User: One residue stands out on this target: a tryptophan in a surface loop, a broad aromatic face with an arginine two positions further on. The target is the CBM-cenC domain-containing protein from Verrucomicrobiota, perhaps only one domain of it. I have a 69-residue minibinder to start from.
Target sequence: MSYRVSLTVLLAAMASFSSLCRADEALNLENPGFEADRQGWVWGKEDSESELSRVTTESAYKGKLGLSVIVADGEQAPMGSSVLSNKVPVEPGSVYRMTFYARCNEKSGIGVMLQFYNEGFSIVGDAKQILPMEVGDWTEYKVEAPAPPNAAYAAIFIHSWSRNRCNVDFDDFTISKVTKP
Starting binder: MTEEEKKLEKDFLEKMAEFEEEVKEIIEEEDPDDDPEVKRLKIQKVINKAEIYYQTYELNIRYLRALRR

Structure prediction before any mutation:
Amino acid sequence: MSYRVSLTVLLAAMASFSSLCRADEALNLENPGFEADRQGWVWGKEDSESELSRVTTESAYKGKLGLSVIVADGEQAPMGSSVLSNKVPVEPGSVYRMTFYARCNEKSGIGVMLQFYNEGFSIVGDAKQILPMEVGDWTEYKVEAPAPPNAAYAAIFIHSWSRNRCNVDFDDFTISKVTKP
Amino acid sequence: MTEEEKKLEKDFLEKMAEFEEEVKEIIEEEDPDDDPEVKRLKIQKVINKAEIYYQTYELNIRYLRALRR
């Protein structure tokens, strides 16, 4: 009997809490739970200078660190928050799923977008988004979208629009290629 | 400016021009009921999309420039 089969089953079981029904192909998001602080994610200039989005211990769902996004007043942060993941390769026509956990500490105007890009990093298609706006404890959110024509990459964009207020924690992001039998 | 940066900038500027024209078309629409809140919401949707393009473009152009240094 092969120990490699046992290790493969163990690794699949460790990932299965989020994908029990099927074996989706997880894509390589860098630092998806913020345990390496901001590594792999890009902050908007205004966000970084105003410290709107911060990696903290208080915003963790899993592990030691998570992302806190607080925009107390739209007048104090006119461009809002902006945090973008690394890009992952995708194939046009394939279906991709973004998942994450969010805890909304007060009614919030923030969006989490699964964005597709061409080879030149221009946005292609409409972003599929979800807005965790209502107060509540940690909740898992899921969004599925097909990669449009000319898509080469996907990324996660976390953005509070200008003049929106928010107070939301995020952690434990994934992007997977949806595989159907 | 590299060829990749030029292409990204051109695509961005073309898209922003499309958003400007879309707003102009909404403003110029004749509405017999003339409900200003409906027009406001339509314009706000275009502005929200344009903001996504602008913010993402800024992040991506910075990334491309960093690769060249």
How does the binder meet that tryptophan, and what else does it touch?

Expert: The tryptophan is target W161, and binder N48, E51 and I52 all pack on it. They sit on helix 2, which carries most of the interface. Further along that helix, L59 packs on target V42 and L84, while N60, Y63 and L64 gather around target F121, a loop phenylalanine. Helix 1 adds L8 and D11, both at target S122. Bear in mind that a model predicted every structure and outcome here, and no experiment has checked them.

User: Start near F121, then. What does the mutant L8F/N60Q/Y63F do?

Expert: Predicted binding is far weaker, so the starting design remains the parent. In the parent, L8 packs on S122, N60 hydrogen-bonds to K87 and to the backbone of F121, and Y63 packs on F121. The mutant has no reliably predicted placement, so its new contacts can't be read. All three mutations keep the general character of the side chain but change its size or remove a hydroxyl. One possibility is that this site is sensitive to exact fit, though the trial can't say which mutation matters.

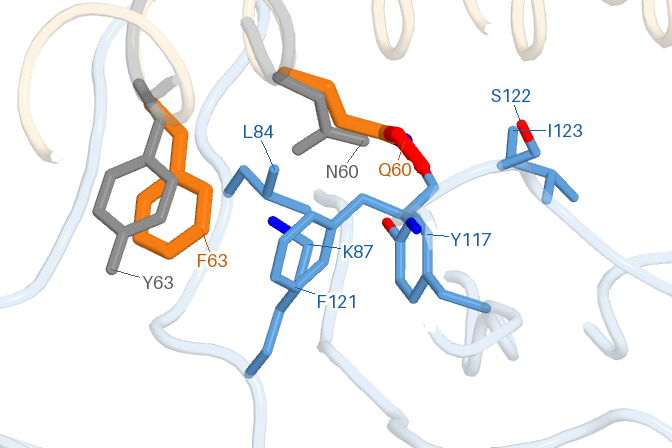
N60Q and Y63F near target residues K87, F121 and S122, with the old side chains in gray, the new ones in orange and the target in blue. In every panel, a dashed line is a polar contact in that particular model; only those that persist from model to model count as bonds in the text.

User: Now three polar positions on helix 2: N48D/T56D/N60T. Two of these add a negative charge.

Expert: This mutant is predicted to improve binding, and it becomes the parent. D48 keeps the packing on W161 and the hydrogen bond from its own backbone, and adds a salt bridge with target R163. D56 still packs on Y117 and I123, but hydrogen-bonds to Y117 where T56 used Q115. T60 keeps the bond to K87 and gives up F121. The new charge pairing at R163 is a plausible contributor, but the three mutations came together and can't be ranked.

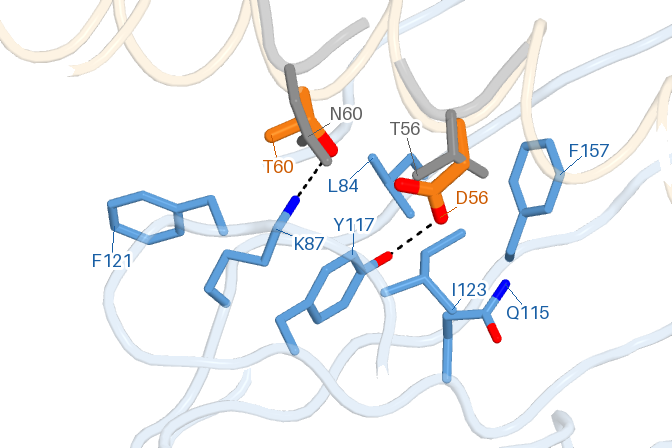
T56D and N60T near target residues Q115, Y117, K87 and F121.

User: What about Y53D/Q55F/Y63M, all on the same helix?

Expert: A large predicted loss; the parent stays. There, Y53 packs on target I123, Q55 hydrogen-bonds to S82 and packs on M79 and F157, and Y63 packs on V42, N86 and K87 while its side chain bonds to the backbone of K87. The mutant's position is too uncertain to show what replaces these. A charge facing I123, and the loss of two hydrogen-bonding side chains, could each be costly, but nothing here separates them.

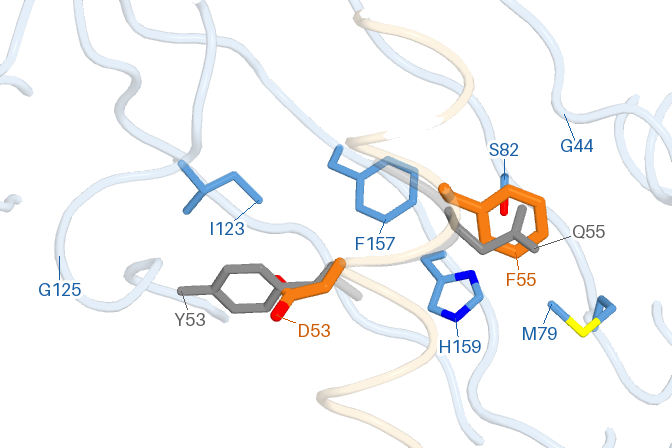
Y53D and Q55F near target residues I123, M79, S82 and F157.

User: D56 is one of the parent's newer residues. What if it is cut back with D56A?

Expert: Predicted binding is much weaker, and D56 stays. The aspartate hydrogen-bonds to target Y117 and packs on Y117 and I123. Alanine can't make that bond through its side chain, and the model no longer settles on a clear arrangement. This is a single mutation, so the loss belongs to it. The likely reason is the missing polar group beside Y117.

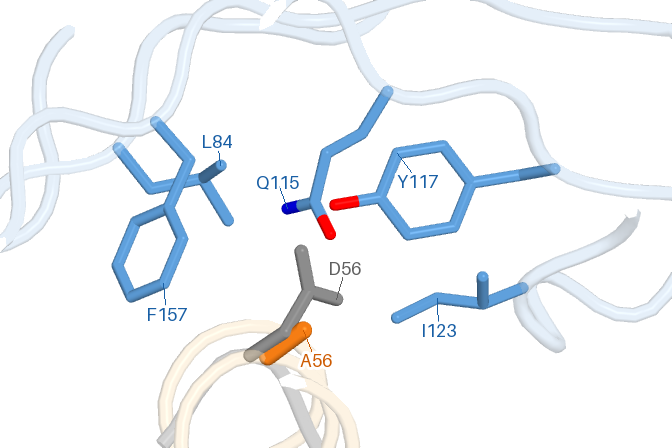
D56A near target residues Y117, Q115 and I123.

User: At the start of helix 2, Q44 packs on target R163. Does an aromatic ring do more there, as in Q44Y?

Expert: It makes next to no difference to predicted binding, so the parent is kept. Y44 packs on R163 just as Q44 does, and D56 picks up a hydrogen bond to Q115. Either side chain can probably lie against the arginine, which would make this position tolerant.

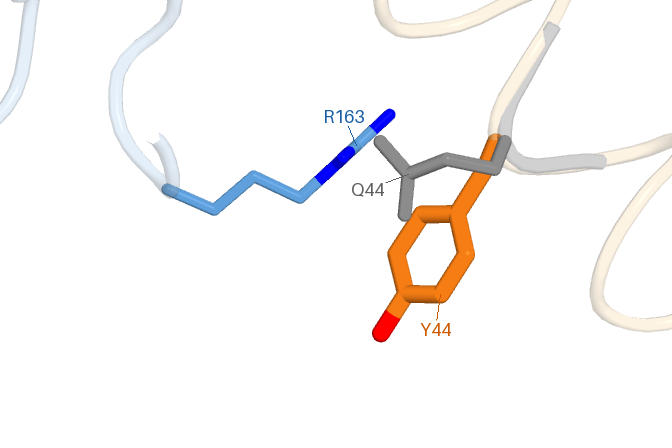
Q44Y beside target residue R163.

User: K49 forms a salt bridge with target D126. What happens with K49Y?

Expert: Binding is predicted to suffer badly, and the parent carries on. Tyrosine has no positive charge to pair with D126, and the mutant can't be placed with confidence. Still, one salt bridge seems a thin explanation for so large a drop, and the contacts offer no better one.

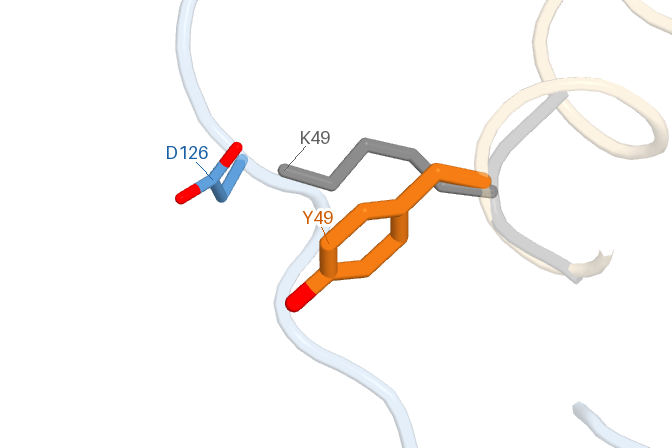
K49Y laid onto the parent's pose, near target residue D126.

User: Back to the tryptophan. D48S keeps a small polar side chain but drops the charge.

Expert: The predicted loss is large, so D48 is retained. The aspartate packs on W161, bonds to it through its backbone, and pairs with R163. Serine keeps only a marginal contact with W161, and the neighbouring Q44 loses its packing on R163 too. The simplest inference is that the negative charge helps hold this corner together, since serine can't form a salt bridge.

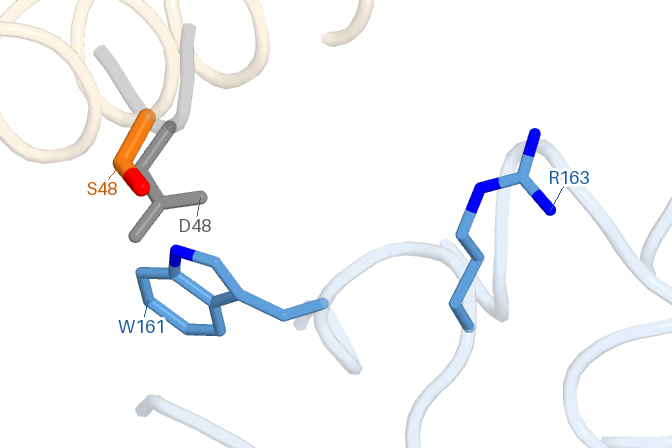
D48S near target residues W161 and R163.

User: And Y63H, which swaps one ring for a smaller, more polar one?

Expert: Predicted binding falls sharply, and the parent is unchanged. Y63 packs on target V42, N86 and K87 and hydrogen-bonds to the backbone of K87. H63 holds on to V42 alone. Histidine is probably too small to cover the same ground, and here the lost contacts agree with the outcome.

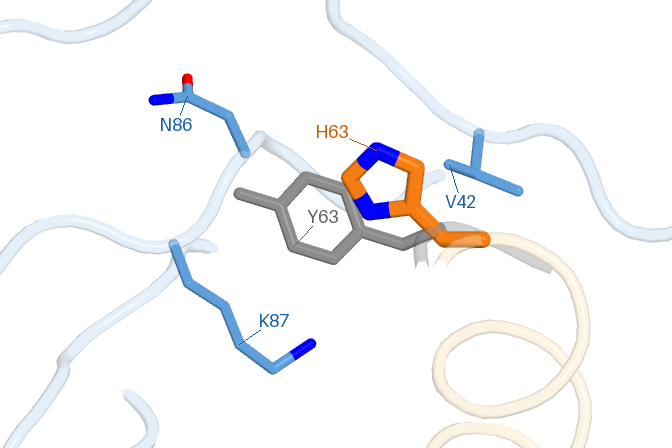
Y63H near target residues V42, N86 and K87.

User: Over on helix 1, L8 now packs on both F121 and S122. How does L8T fare?

Expert: Much worse by prediction; the leucine stays. The mutant gives no dependable pose, so threonine's own contacts are unknown. Threonine is smaller and more polar than leucine, so it probably offers F121 a poorer greasy surface.

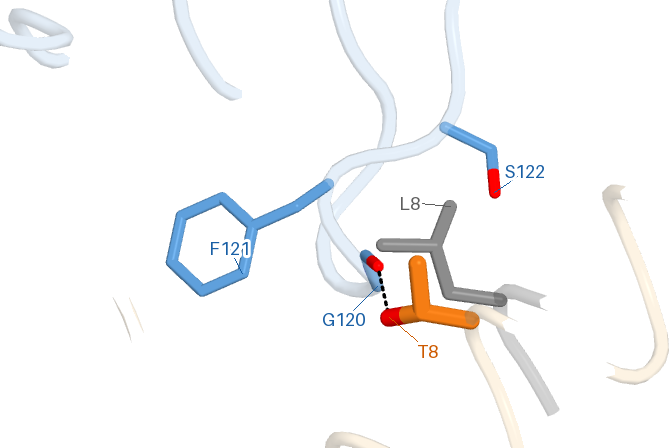
L8T near target residues F121, S122 and G120.

User: L64 also packs on F121. What does L64M change?

Expert: It brings a predicted gain, and M64 joins the parent. Methionine still packs on F121, Y63 now reaches F121 as well, and E4 on helix 1 lets go of it. Methionine's longer, more flexible side chain may suit the phenylalanine better, though the shift in contacts is too small to prove it.

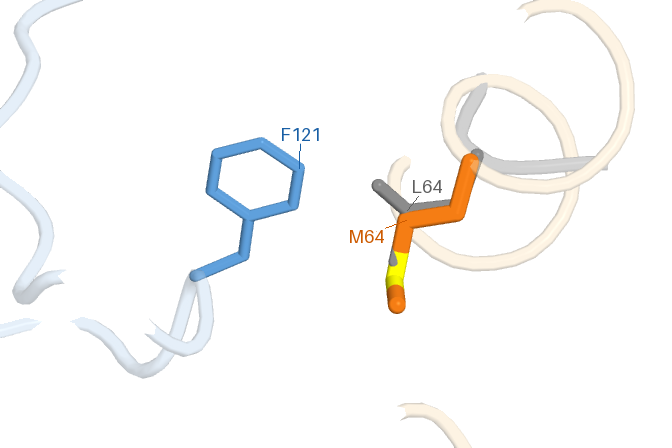
L64M beside target residue F121.

User: Position 56 again, this time with bulk: D56W.

Expert: This mutation is predicted to impair binding severely, so the parent keeps D56. Its contacts are the hydrogen bond to Y117 and packing on Y117 and I123. With tryptophan the model finds no trustworthy arrangement. The side chain is far larger and has no charge, so it probably doesn't fit in the space aspartate occupies.

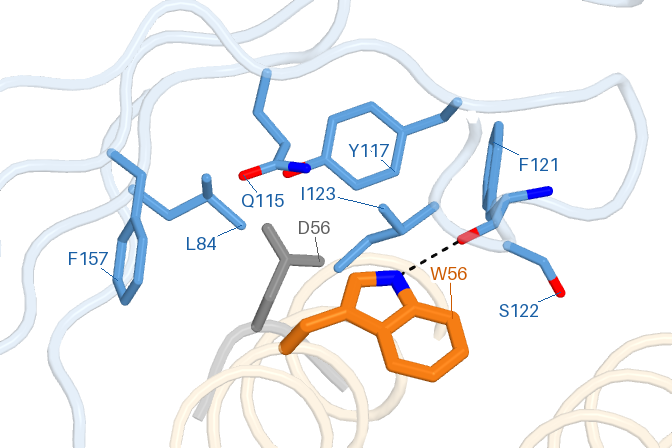
D56W near target residues Y117, I123, Q115 and F157.

User: Y63R offers length and a positive charge in place of the tyrosine ring. Is that a fair exchange?

Expert: Predicted binding is weaker, plainly though not drastically, and Y63 remains. R63 still packs on V42 and N86 and finds a new hydrogen bond to the backbone of G40. It gives up K87 and F121, including the bond to the backbone of K87. L8 gains F121, while E51 loses a bond to S162. Placing a positive charge near K87 may be part of the cost.

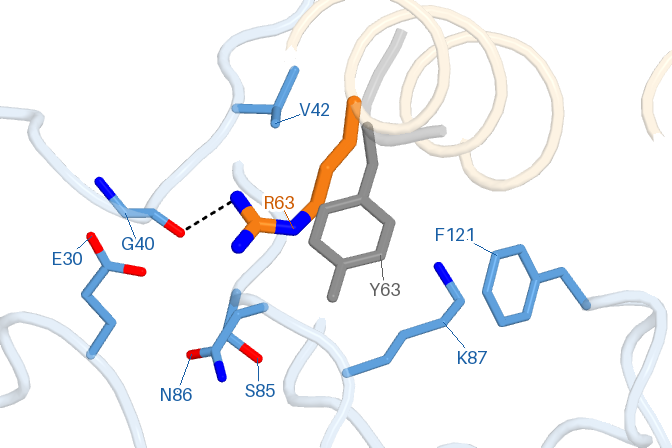
Y63R near target residues G40, V42, N86, K87 and F121.

User: Next, the middle of helix 2: E51K/I52V/Y54L, with a charge reversal and two trims.

Expert: Predicted binding is about level, so the parent is not replaced. E51 bonds to H159 and S162 and packs on H159 and W161. K51 keeps a bond to S162 but otherwise turns to M79 and the backbone of P78. V52 holds M113 and F157 but loses W161, and L54 still packs on M79. The new contacts may offset the lost ones, but a level total could also hide opposing effects.

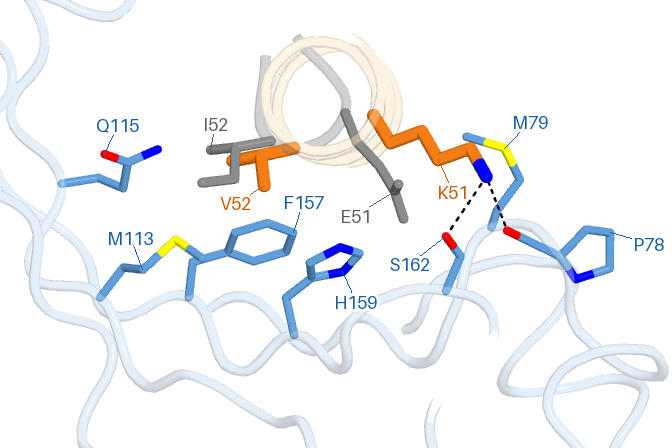
E51K and I52V near target residues P78, M79, H159, S162 and F157.

User: L59 packs on V42, W43, G44, S82, V83 and L84. What does L59A leave?

Expert: Only V42 and L84, and the predicted loss is large. The parent keeps its leucine. The salt bridge between K49 and D126 also disappears, and Q55 shifts its hydrogen bond from S82 to the backbone of M79. Alanine is probably too short to fill this mostly greasy patch.

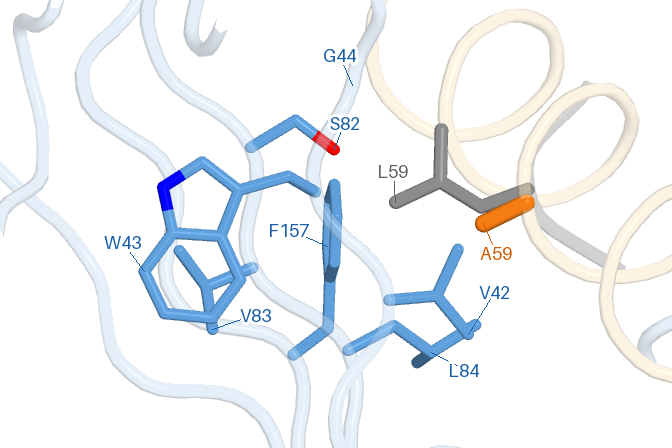
L59A near target residues V42, W43, S82, V83 and L84.

User: I52 packs on M113, F157 and W161. Try the same kind of cut there, I52A.

Expert: Predicted binding is stronger, and A52 enters the parent. Alanine touches only W161. D11 gains packing on S122 and D56 on F157, while Q55 loses F157 and K49 loses D126. On balance the contacts don't explain the gain: the mutated residue itself does less than before.

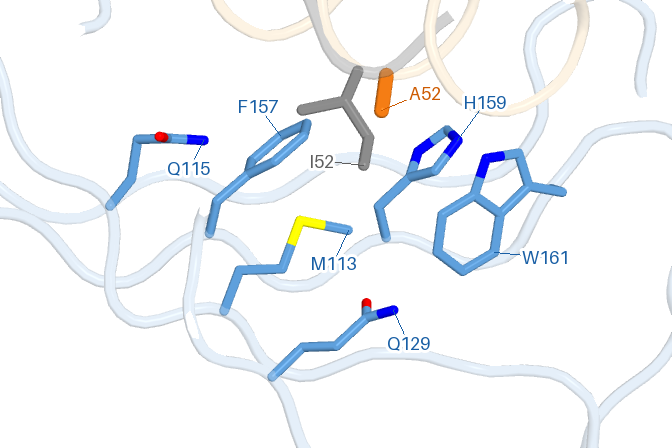
I52A near target residues M113, F157 and W161.

User: What if that position is filled again, with two changes further along: A52Y/L59M/R62Q?

Expert: There is no real change in predicted binding, so the parent holds. Y52 packs on M113, Q115, F157 and W161 and hydrogen-bonds to Q115. M59 keeps all of L59's contacts and adds F157. Q62 stays on V42 but loses R62's bond to the backbone of W43. Meanwhile D48 swaps its salt bridge with R163 and its backbone bond to W161 for a bond to S162. These gains and losses may cancel out.

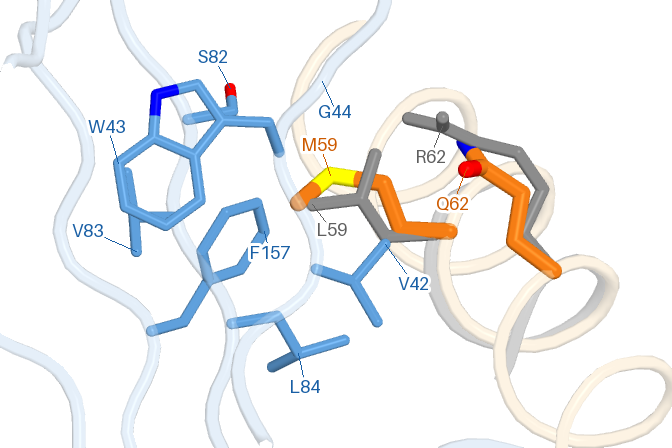
L59M and R62Q near target residues V42, W43, L84 and F157.

User: And D11L/Q44Y/Y63L, which puts two leucines where polar groups now make hydrogen bonds?

Expert: Predicted binding is far weaker, and the parent survives intact. D11 bonds to S122, and Y63 bonds to the backbone of K87 while packing on N86, K87 and F121. Leucine can't make either bond through its side chain, which may be why no convincing pose emerges. Q44Y alone was neutral, so suspicion falls on the other two, without separating them.

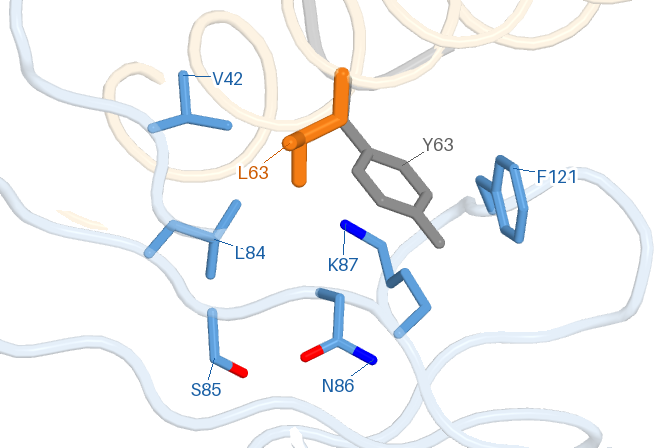
Y63L laid onto the parent's pose, near target residues N86, K87 and F121.

User: Where does that leave the design?

Expert: The best design is the current parent, with N48D/I52A/T56D/N60T/L64M relative to the start. Its predicted binding is far stronger than the starting design's.
Final binder: MTEEEKKLEKDFLEKMAEFEEEVKEIIEEEDPDDDPEVKRLKIQKVIDKAEAYYQDYELTIRYMRALRR

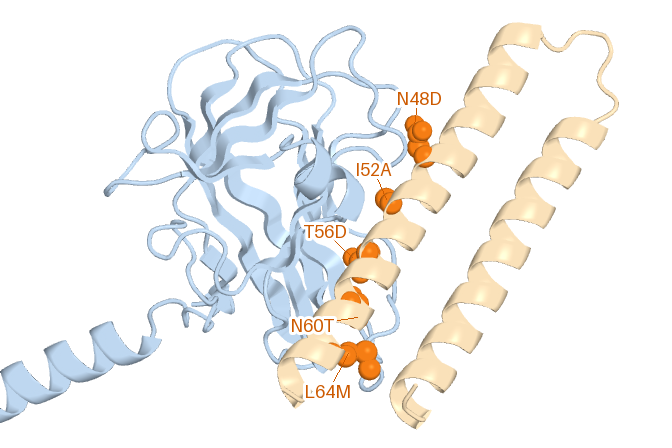
The whole final complex, with the target in pale blue, the binder in pale orange and the side chains that differ from the start as orange spheres.

User: So what does this target want from a binder?

Expert: The predictions favor a helix with greasy side chains at its core and well-placed polar groups around them. L59 is the clearest anchor: alanine there is costly, while methionine is tolerated, at least alongside other changes. Around F121, keep leucine at 8 and a flexible greasy residue at 64, where methionine is predicted to beat leucine.

Position 63 favors tyrosine, which combines a broad ring with a bond to the backbone of K87. Histidine and arginine are both predicted to be worse, and phenylalanine, methionine and leucine appeared only in mutants that failed as a whole.

Position 56 wants a compact acid beside Y117, not alanine or tryptophan. Position 48 favors aspartate over serine, with R163 as its likely partner, though one mutant without that salt bridge held level.

Elsewhere there is more freedom. Position 44 accepts glutamine or tyrosine. Position 52 does best with alanine, for reasons the contacts don't show, and changes at 51, 54 and 62 were tolerated in combination. K49 is best left alone, even though its salt bridge is absent from the final design. The separate value of T60 is unknown.

Above all, avoid shortening L59, stripping the polar group from 56, or trading Y63 for a side chain that loses K87.